Side-chain substitutions in a minibinder against the Thoeris protein ThsB

The target was the ThsB TIR-like domain-containing protein of Bacillus safensis, modelled with this sequence: MDASLWEETKLKGENALKNLINEGLKNTSVTVLLIGRETANRKWVLYEIKQSHNRGNGLLGIYIHGIKDQYGNTDFKGPNPFKELYIDKGWYKKYLSELYPTYYWKVSMGYHYLGQWIEEAAQRAGR

The starting design was a minibinder of 63 residues: MAFTDEADGVTIRGEKDARLVGHIDVTSKRPPTRADKARVAEEAKDFIESEDIPQLNIRYRRQ

Here is the predicted structure of the unmutated complex.
Amino acid sequence: MDASLWEETKLKGENALKNLINEGLKNTSVTVLLIGRETANRKWVLYEIKQSHNRGNGLLGIYIHGIKDQYGNTDFKGPNPFKELYIDKGWYKKYLSELYPTYYWKVSMGYHYLGQWIEEAAQRAGR
Amino acid sequence: MAFTDEADGVTIRGEKDARLVGHIDVTSKRPPTRADKARVAEEAKDFIESEDIPQLNIRYRRQ
Repeated sequence: MDASLWEETKLKGENALKNLINEGLKNTSVTVLLIGRETANRKWVLYEIKQSHNRGNGLLGIYIHGIKDQYGNTDFKGPNPFKELYIDKGWYKKYLSELYPTYYWKVSMGYHYLGQWIEEAAQRAGR
Repeated sequence: MAFTDEADGVTIRGEKDARLVGHIDVTSKRPPTRADKARVAEEAKDFIESEDIPQLNIRYRRQ
């Protein structure tokens, strides 16, 4: 595959993924981000968070490291992806972590409170 | 990996997309009641605990 064709194929794939994300967000009320160790490193997760914010959709994060895997093991807490994005105020950066809450699935008793968390995020966004 | 639950004029549809992102689409001709939202929350809990998804998008649509 020559370099020109490879670059065109890659660009088409990226544009298709952006279209998928933006079409999904067009009518989304609330995004619940499930935060594992790699979540903040995922380029397209950060793109989707930014687009959700710009559309005024509801957003919240839930750390899932306390959920046991198939072997009964938990994982380490990952970084908060909302800390990777900010609004530039010139002399001050306002990070999205100041706008959107995070919860711990286990410690915050998510099994009992998830419905409340979703409703609060929707109400904050006018959704 | 996909489900549809319809009751009392409210349809709850769940699926995972090609990115393994979970989606719950709630379609109704009336505003969702507390009971409708409780049903959505139960489906969301199942997604979070059993499907190993990185993200769950919830969409309420009025038709």

The site centred on a target strand running from S29 to L34. Binder residues P54, L56, I58 and Y60 formed backbone hydrogen bonds along it, pairing the binder's fourth strand with the target's. On one side, the binder's first helix lay against target W105, Y111 and L114, and binder K37 formed a salt bridge with target E119. On the other, binder R19 reached from a loop to the target helices carrying L17, I21 and E48.

All structures and outcomes here were computed, and none came from a measurement. Each candidate was made from the best design up to that point, called the parent sequence, and compared with it. Substitutions always refer to the binder.

1. I53Y/Q55N changed a loop isoleucine that rested on target L34 and a strand glutamine that touched target T31 and hydrogen-bonded to target E48. The candidate was predicted to bind far worse, and the starting design remained the parent. No reliable placement on the target emerged, so the new contacts were unknown. The bulkier tyrosine may have crowded the loop, or the shorter asparagine may have fallen short of E48.

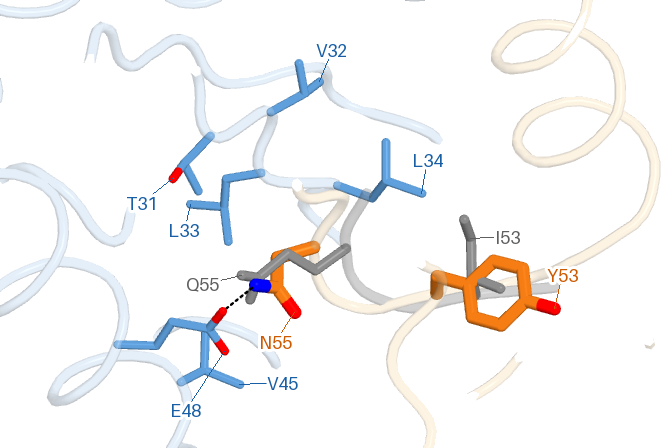
I53Y/Q55N is shown with old side chains in gray, new ones in orange, and target T31, V32, L33, L34, V45 and E48 in blue. Each close-up shows one of several predicted models, with close polar atoms joined by dashes; the text follows the consensus of the predictions, so the two can differ.

2. E49Y/R61H replaced a helix glutamate that lay against target W105 and hydrogen-bonded to it, along with a strand arginine that had no lasting contact. This pair was predicted to bind worse and was dropped. Y49 still hydrogen-bonded to W105 and also reached target I67 and Y111, while H61 grazed target N27. Binder K45, however, lost contact with target L114, suggesting that the added ring may have disturbed the seating of the helix.

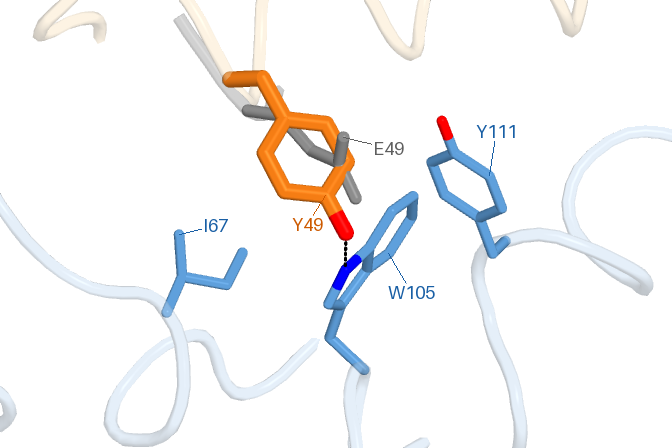
E49Y is shown with target I67, W105 and Y111.

3. P32L/K45R altered a loop proline outside the interface and a helix lysine that lay across target W105, Y111 and L114, hydrogen-bonding to the Y111 backbone. The candidate was predicted to bind better and became the parent sequence. R45 reproduced the lysine's contacts, and L32 stayed clear of the target. Elsewhere, binder Y60 settled against target S29 and binder R59 left target T28. These small changes did not explain the gain or show which substitution supplied it.

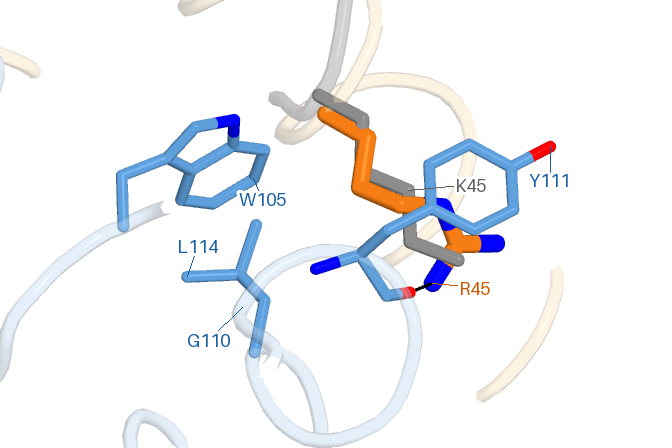
K45R is shown with target W105, G110, Y111 and L114.

4. I58Y fell within the paired strand, where isoleucine made backbone hydrogen bonds with target S29 and V30 and set its side chain against target I118. It was predicted to bind far worse and was discarded. The binder adopted a different pose, in which Y58 had no persistent target contact. The space beside I118 probably could not hold an aromatic ring while the backbones stayed paired.

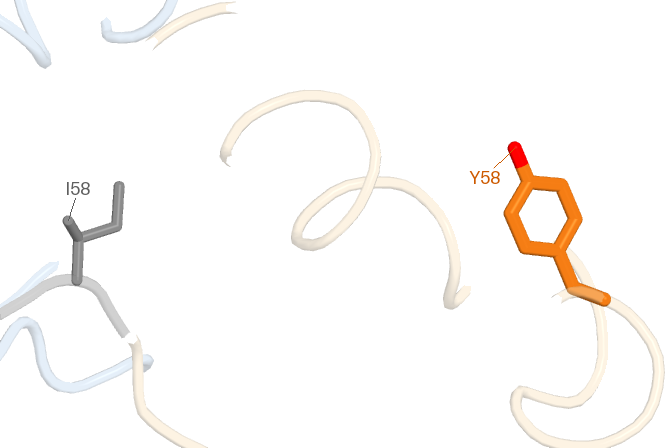
I58Y is shown with the parent overlaid on the candidate's pose and no target residue near enough to draw.

5. R19Q/I58M changed the same isoleucine together with the loop arginine, which lay along target L17, L20 and I21 and formed a salt bridge with target E48. Predicted to bind far worse, this candidate left the parent in place. The pose again differed: Q19 touched only L17, while M58 contacted target V32 and L34 and made its backbone pairing with V32. Both the lost charge pair and the slipped strand register could have contributed.

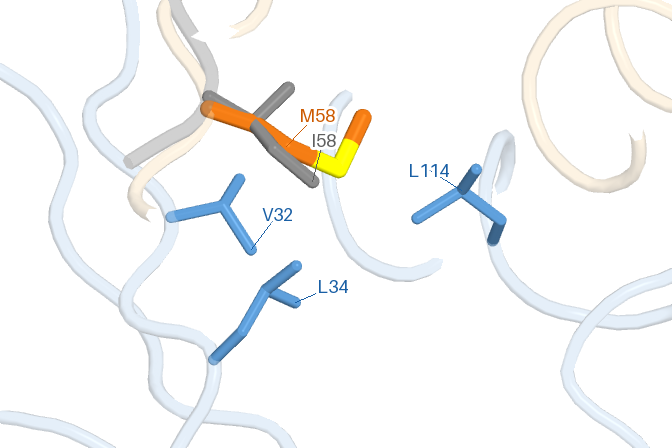
I58M is shown with target V32, L34 and L114, with the parent overlaid on the candidate's pose.

6. R19F exchanged only the arginine that spanned the target's L17, L20, I21 and E48. The result was predicted to bind worse and was not kept. F19 retained L17 and L20 but lost I21 and the salt bridge, although binder Q55 gained packing against E48. Arginine probably suited this surface because its aliphatic stem could cover nonpolar residues while its charged tip met the carboxylate. Phenylalanine could do only the first job.

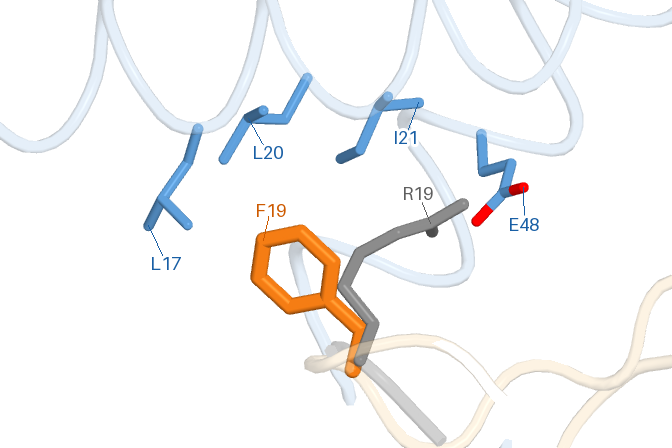
R19F is shown with target L17, L20, I21 and E48.

7. R19H/Y60M replaced that salt-bridging arginine and the strand tyrosine that touched target S29 and bonded to it through the backbone. The candidate was predicted to bind far worse and was set aside. Its position was too uncertain for contacts to be assigned. Histidine, being short and mostly neutral, was probably a poor partner for target E48, but the effect of Y60M could not be separated.

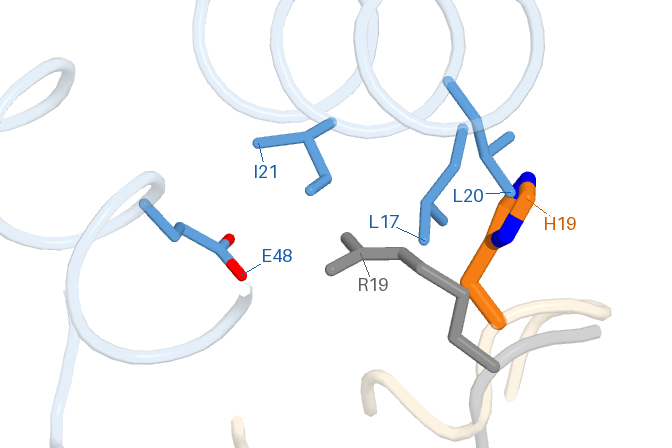
R19H is shown overlaid on the parent's pose, with target L17, L20, I21 and E48.

8. R19M/R59L removed the arginine paired with target E48 and a strand arginine that touched and hydrogen-bonded to target N27. This combination was predicted to bind far worse, so the parent stood. M19 contacted target L17 and I21 without a salt bridge, and L59 lay against target T28. Binder N57 left T28 and switched its hydrogen bond from target T31 to E48, while binder Y60 reached target I118. The nonpolar contacts apparently did not make up for the polar ones lost.

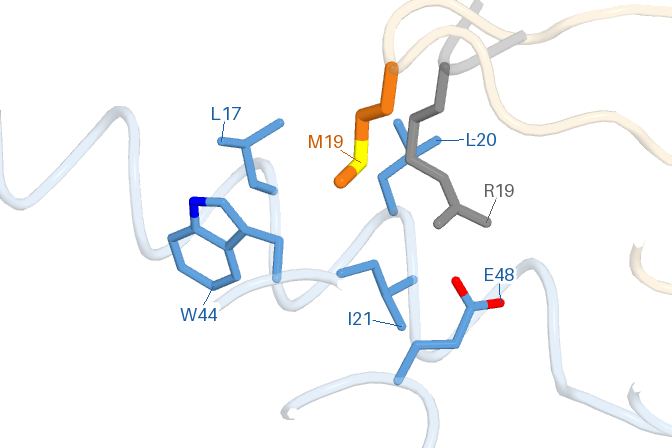
R19M is shown with target L17, L20, I21, W44 and E48.

9. R45W/N57Q changed the helix arginine lying on target W105, Y111 and L114, and a strand asparagine that touched target T28 and hydrogen-bonded to target T31. It was predicted to bind far worse and was abandoned. W45 kept W105 and Y111 but lost L114 and the backbone hydrogen bond, and Q57 turned to target E48. The binder shifted, making some new contacts but pulling its I48 off W105 and L114 and its R19 off target L20. Either larger side chain may have forced the movement.

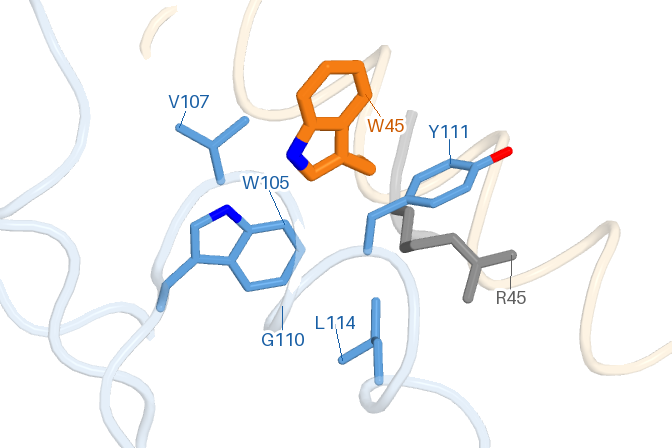
R45W is shown with target W105, V107, G110, Y111 and L114.

10. Q55L replaced the strand glutamine that touched target T31 and hydrogen-bonded to target E48. The candidate was predicted to bind better and was carried forward. L55 nestled against target L33 and E48, binder P54 gained contact with target V45, and binder N57 formed a hydrogen bond to E48. Leucine probably suited the partly nonpolar surroundings, while a neighbour took over the glutamine's polar role.

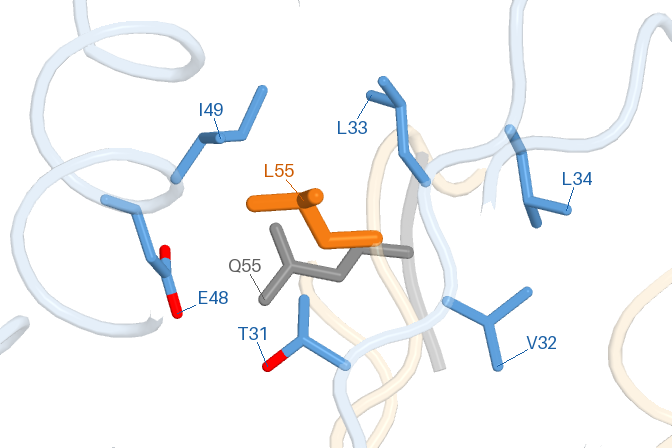
Q55L is shown with target T31, V32, L33, L34, E48 and I49.

11. R19W/L20W substituted the arginine on target L17, L20, I21 and E48, and the binder's own L20, a third-strand residue with no regular target contact. The pair was predicted to bind worse and was not retained. W19 touched only target L17 and L20, and W20 did not engage the target. As with phenylalanine, a ring seemed unable to replace arginine's reach and charge.

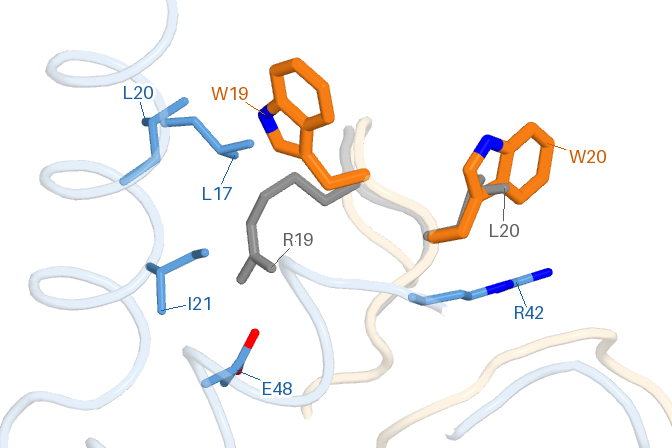
R19W/L20W is shown with target L17, L20, I21, R42 and E48.

12. P54T changed the loop proline that paired through its backbone with target L34 and touched target V45. It was predicted to bind about as well as the parent, which was kept. T54 preserved the backbone hydrogen bond but lost V45, suggesting that the main chain mattered more here than the proline ring.

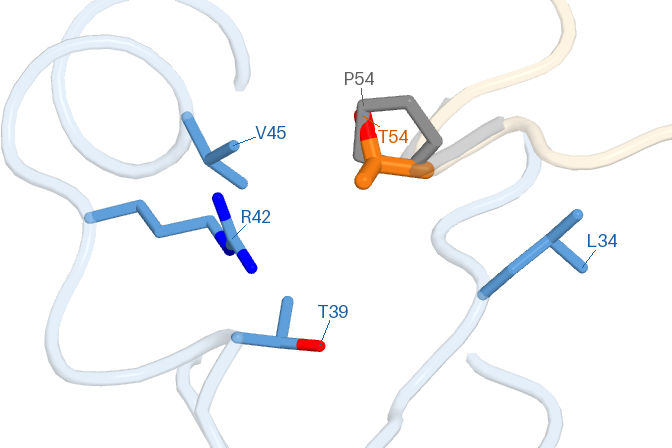
P54T is shown with target L34, T39, R42 and V45.

13. E43Y/E51A replaced glutamates in the first helix and the following loop, neither in sustained contact with the target. Predicted to bind better, this candidate became the parent sequence. A51 now touched target I67, whereas Y43 remained outside the interface. A small nonpolar residue may have approached I67 more easily than a carboxylate could, though neither substitution was tested alone.

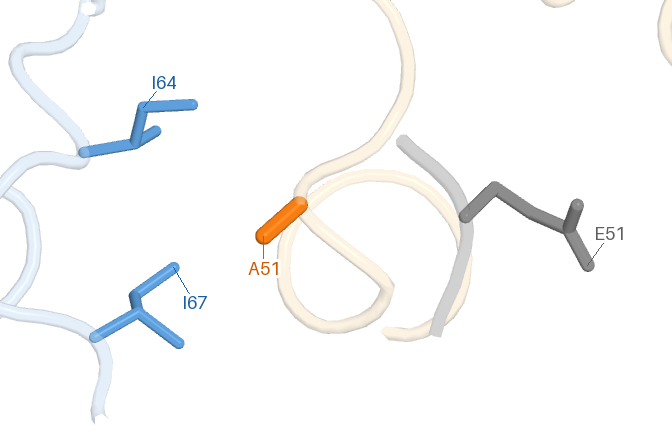
E51A is shown with target I64 and I67, with the parent overlaid on the candidate's pose.

14. R45K restored lysine where arginine lay across target W105, Y111 and L114. Predicted binding was essentially unchanged, and arginine stayed in the parent. K45 made the same contacts, including the hydrogen bond to the Y111 backbone, although binder R19 lost target I21. Either long, basic side chain appeared to serve, which cautioned against crediting the gain in candidate 3 to K45R.

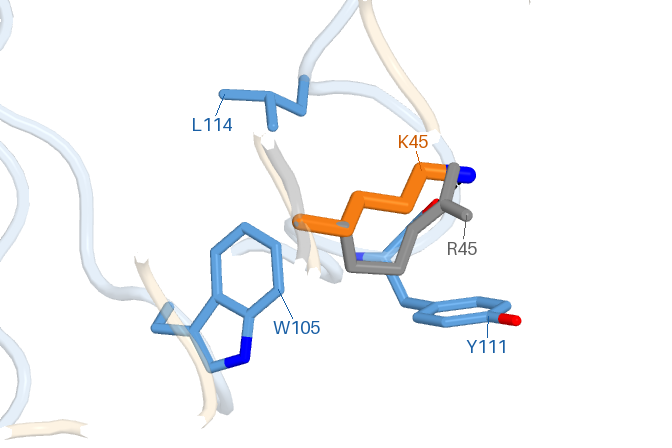
R45K is shown with target W105, Y111 and L114.

15. A51V enlarged the loop alanine resting on target I67. The candidate was predicted to bind much like the parent and was not adopted. V51 also touched I67, and binder P54 gained contact with target R42. There seemed to be room for a branched side chain but little benefit from it.

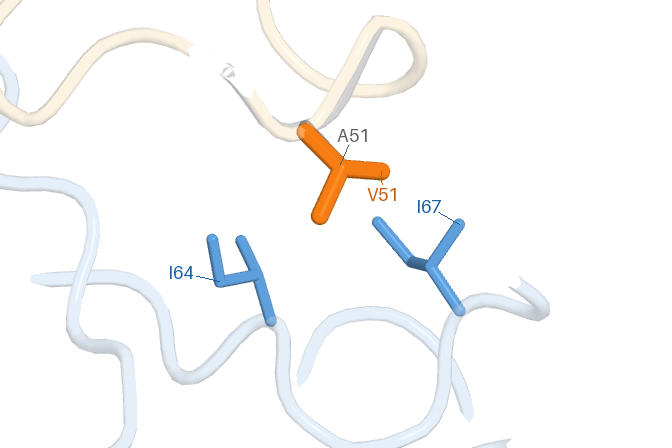
A51V is shown with target I64 and I67.

16. I53Y/R59Q changed the loop isoleucine on target L34 and the strand arginine, which in this parent lay along target N27 and T28. It was predicted to bind worse and was dropped. Y53 contacted target V45 in place of L34, and Q59 kept only N27. Binder P54 gained packing against target L34 and T39, as did binder L56 against target V32, apparently without compensating. Both candidates containing I53Y had lost ground, but each carried another substitution.

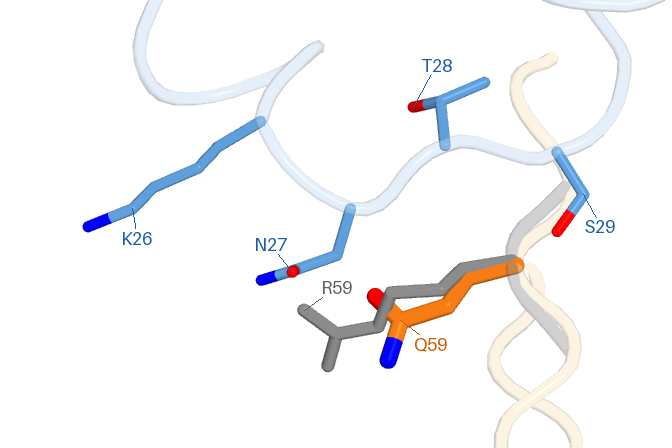
R59Q is shown with target K26, N27, T28 and S29.

17. R59Y/Y60N replaced the arginine on target N27 and T28 and the tyrosine on target S29. The pair was predicted to bind worse, leaving the parent unchanged. Y59 kept the arginine's partners and added a hydrogen bond to the backbone of target G24. N60 retained its backbone bond to S29 but no longer packed there, and binder R19 lost target L20 and I21. The lost packing may have outweighed the new bond.

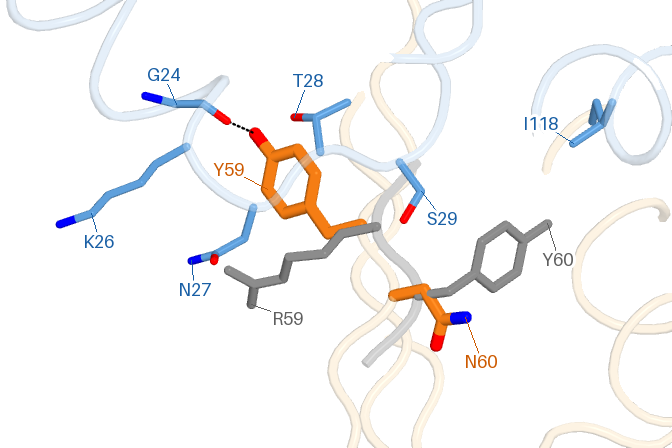
R59Y/Y60N is shown with target G24, K26, N27, T28, S29 and I118.

The best design overall was candidate 13, which carried P32L/E43Y/K45R/E51A/Q55L. Its interface was modelled with confidence, and it was predicted to bind far better than the starting design.

Its sequence was: MAFTDEADGVTIRGEKDARLVGHIDVTSKRPLTRADKARVAEYARDFIESADIPLLNIRYRRQ

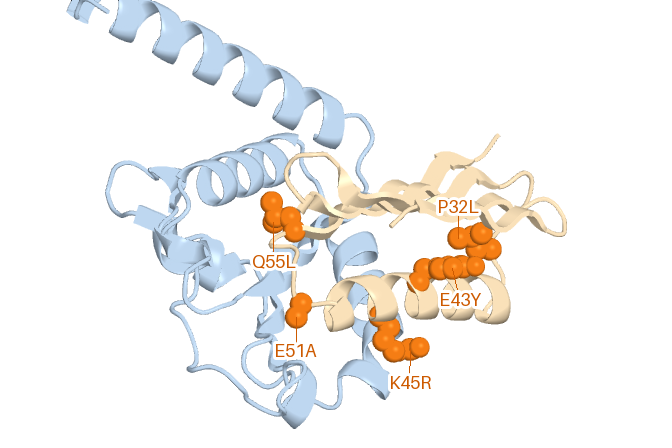
The final complex is shown with the target in pale blue, the binder in pale orange, and side chains that differ from the start as orange spheres.

The predictions favoured a binder that paired with the target's S29 to L34 strand through the backbone of binder positions 54, 56, 58 and 60. Along that stretch they favoured leucine at 55, against target L33, V45 and E48, and isoleucine at 58, against target I118. Binder I53, N57, R59 and Y60 were best left alone, although each was changed only in paired substitutions. Position 54 accepted proline or threonine.

Beside the strand, the predictions favoured long, basic side chains that combined packing with a polar bond: arginine at binder position 19, reaching target E48, and arginine or lysine at 45, reaching the backbone of target Y111. Alanine or valine at 51 suited target I67. Binder K37 and I48 supplied a salt bridge and nonpolar packing but were never varied. The changes to avoid were loss of the charge at 19 and an aromatic ring at 58. More broadly, every candidate that put a new aromatic residue at an existing contact position was predicted to bind worse, even when the ring made additional contacts.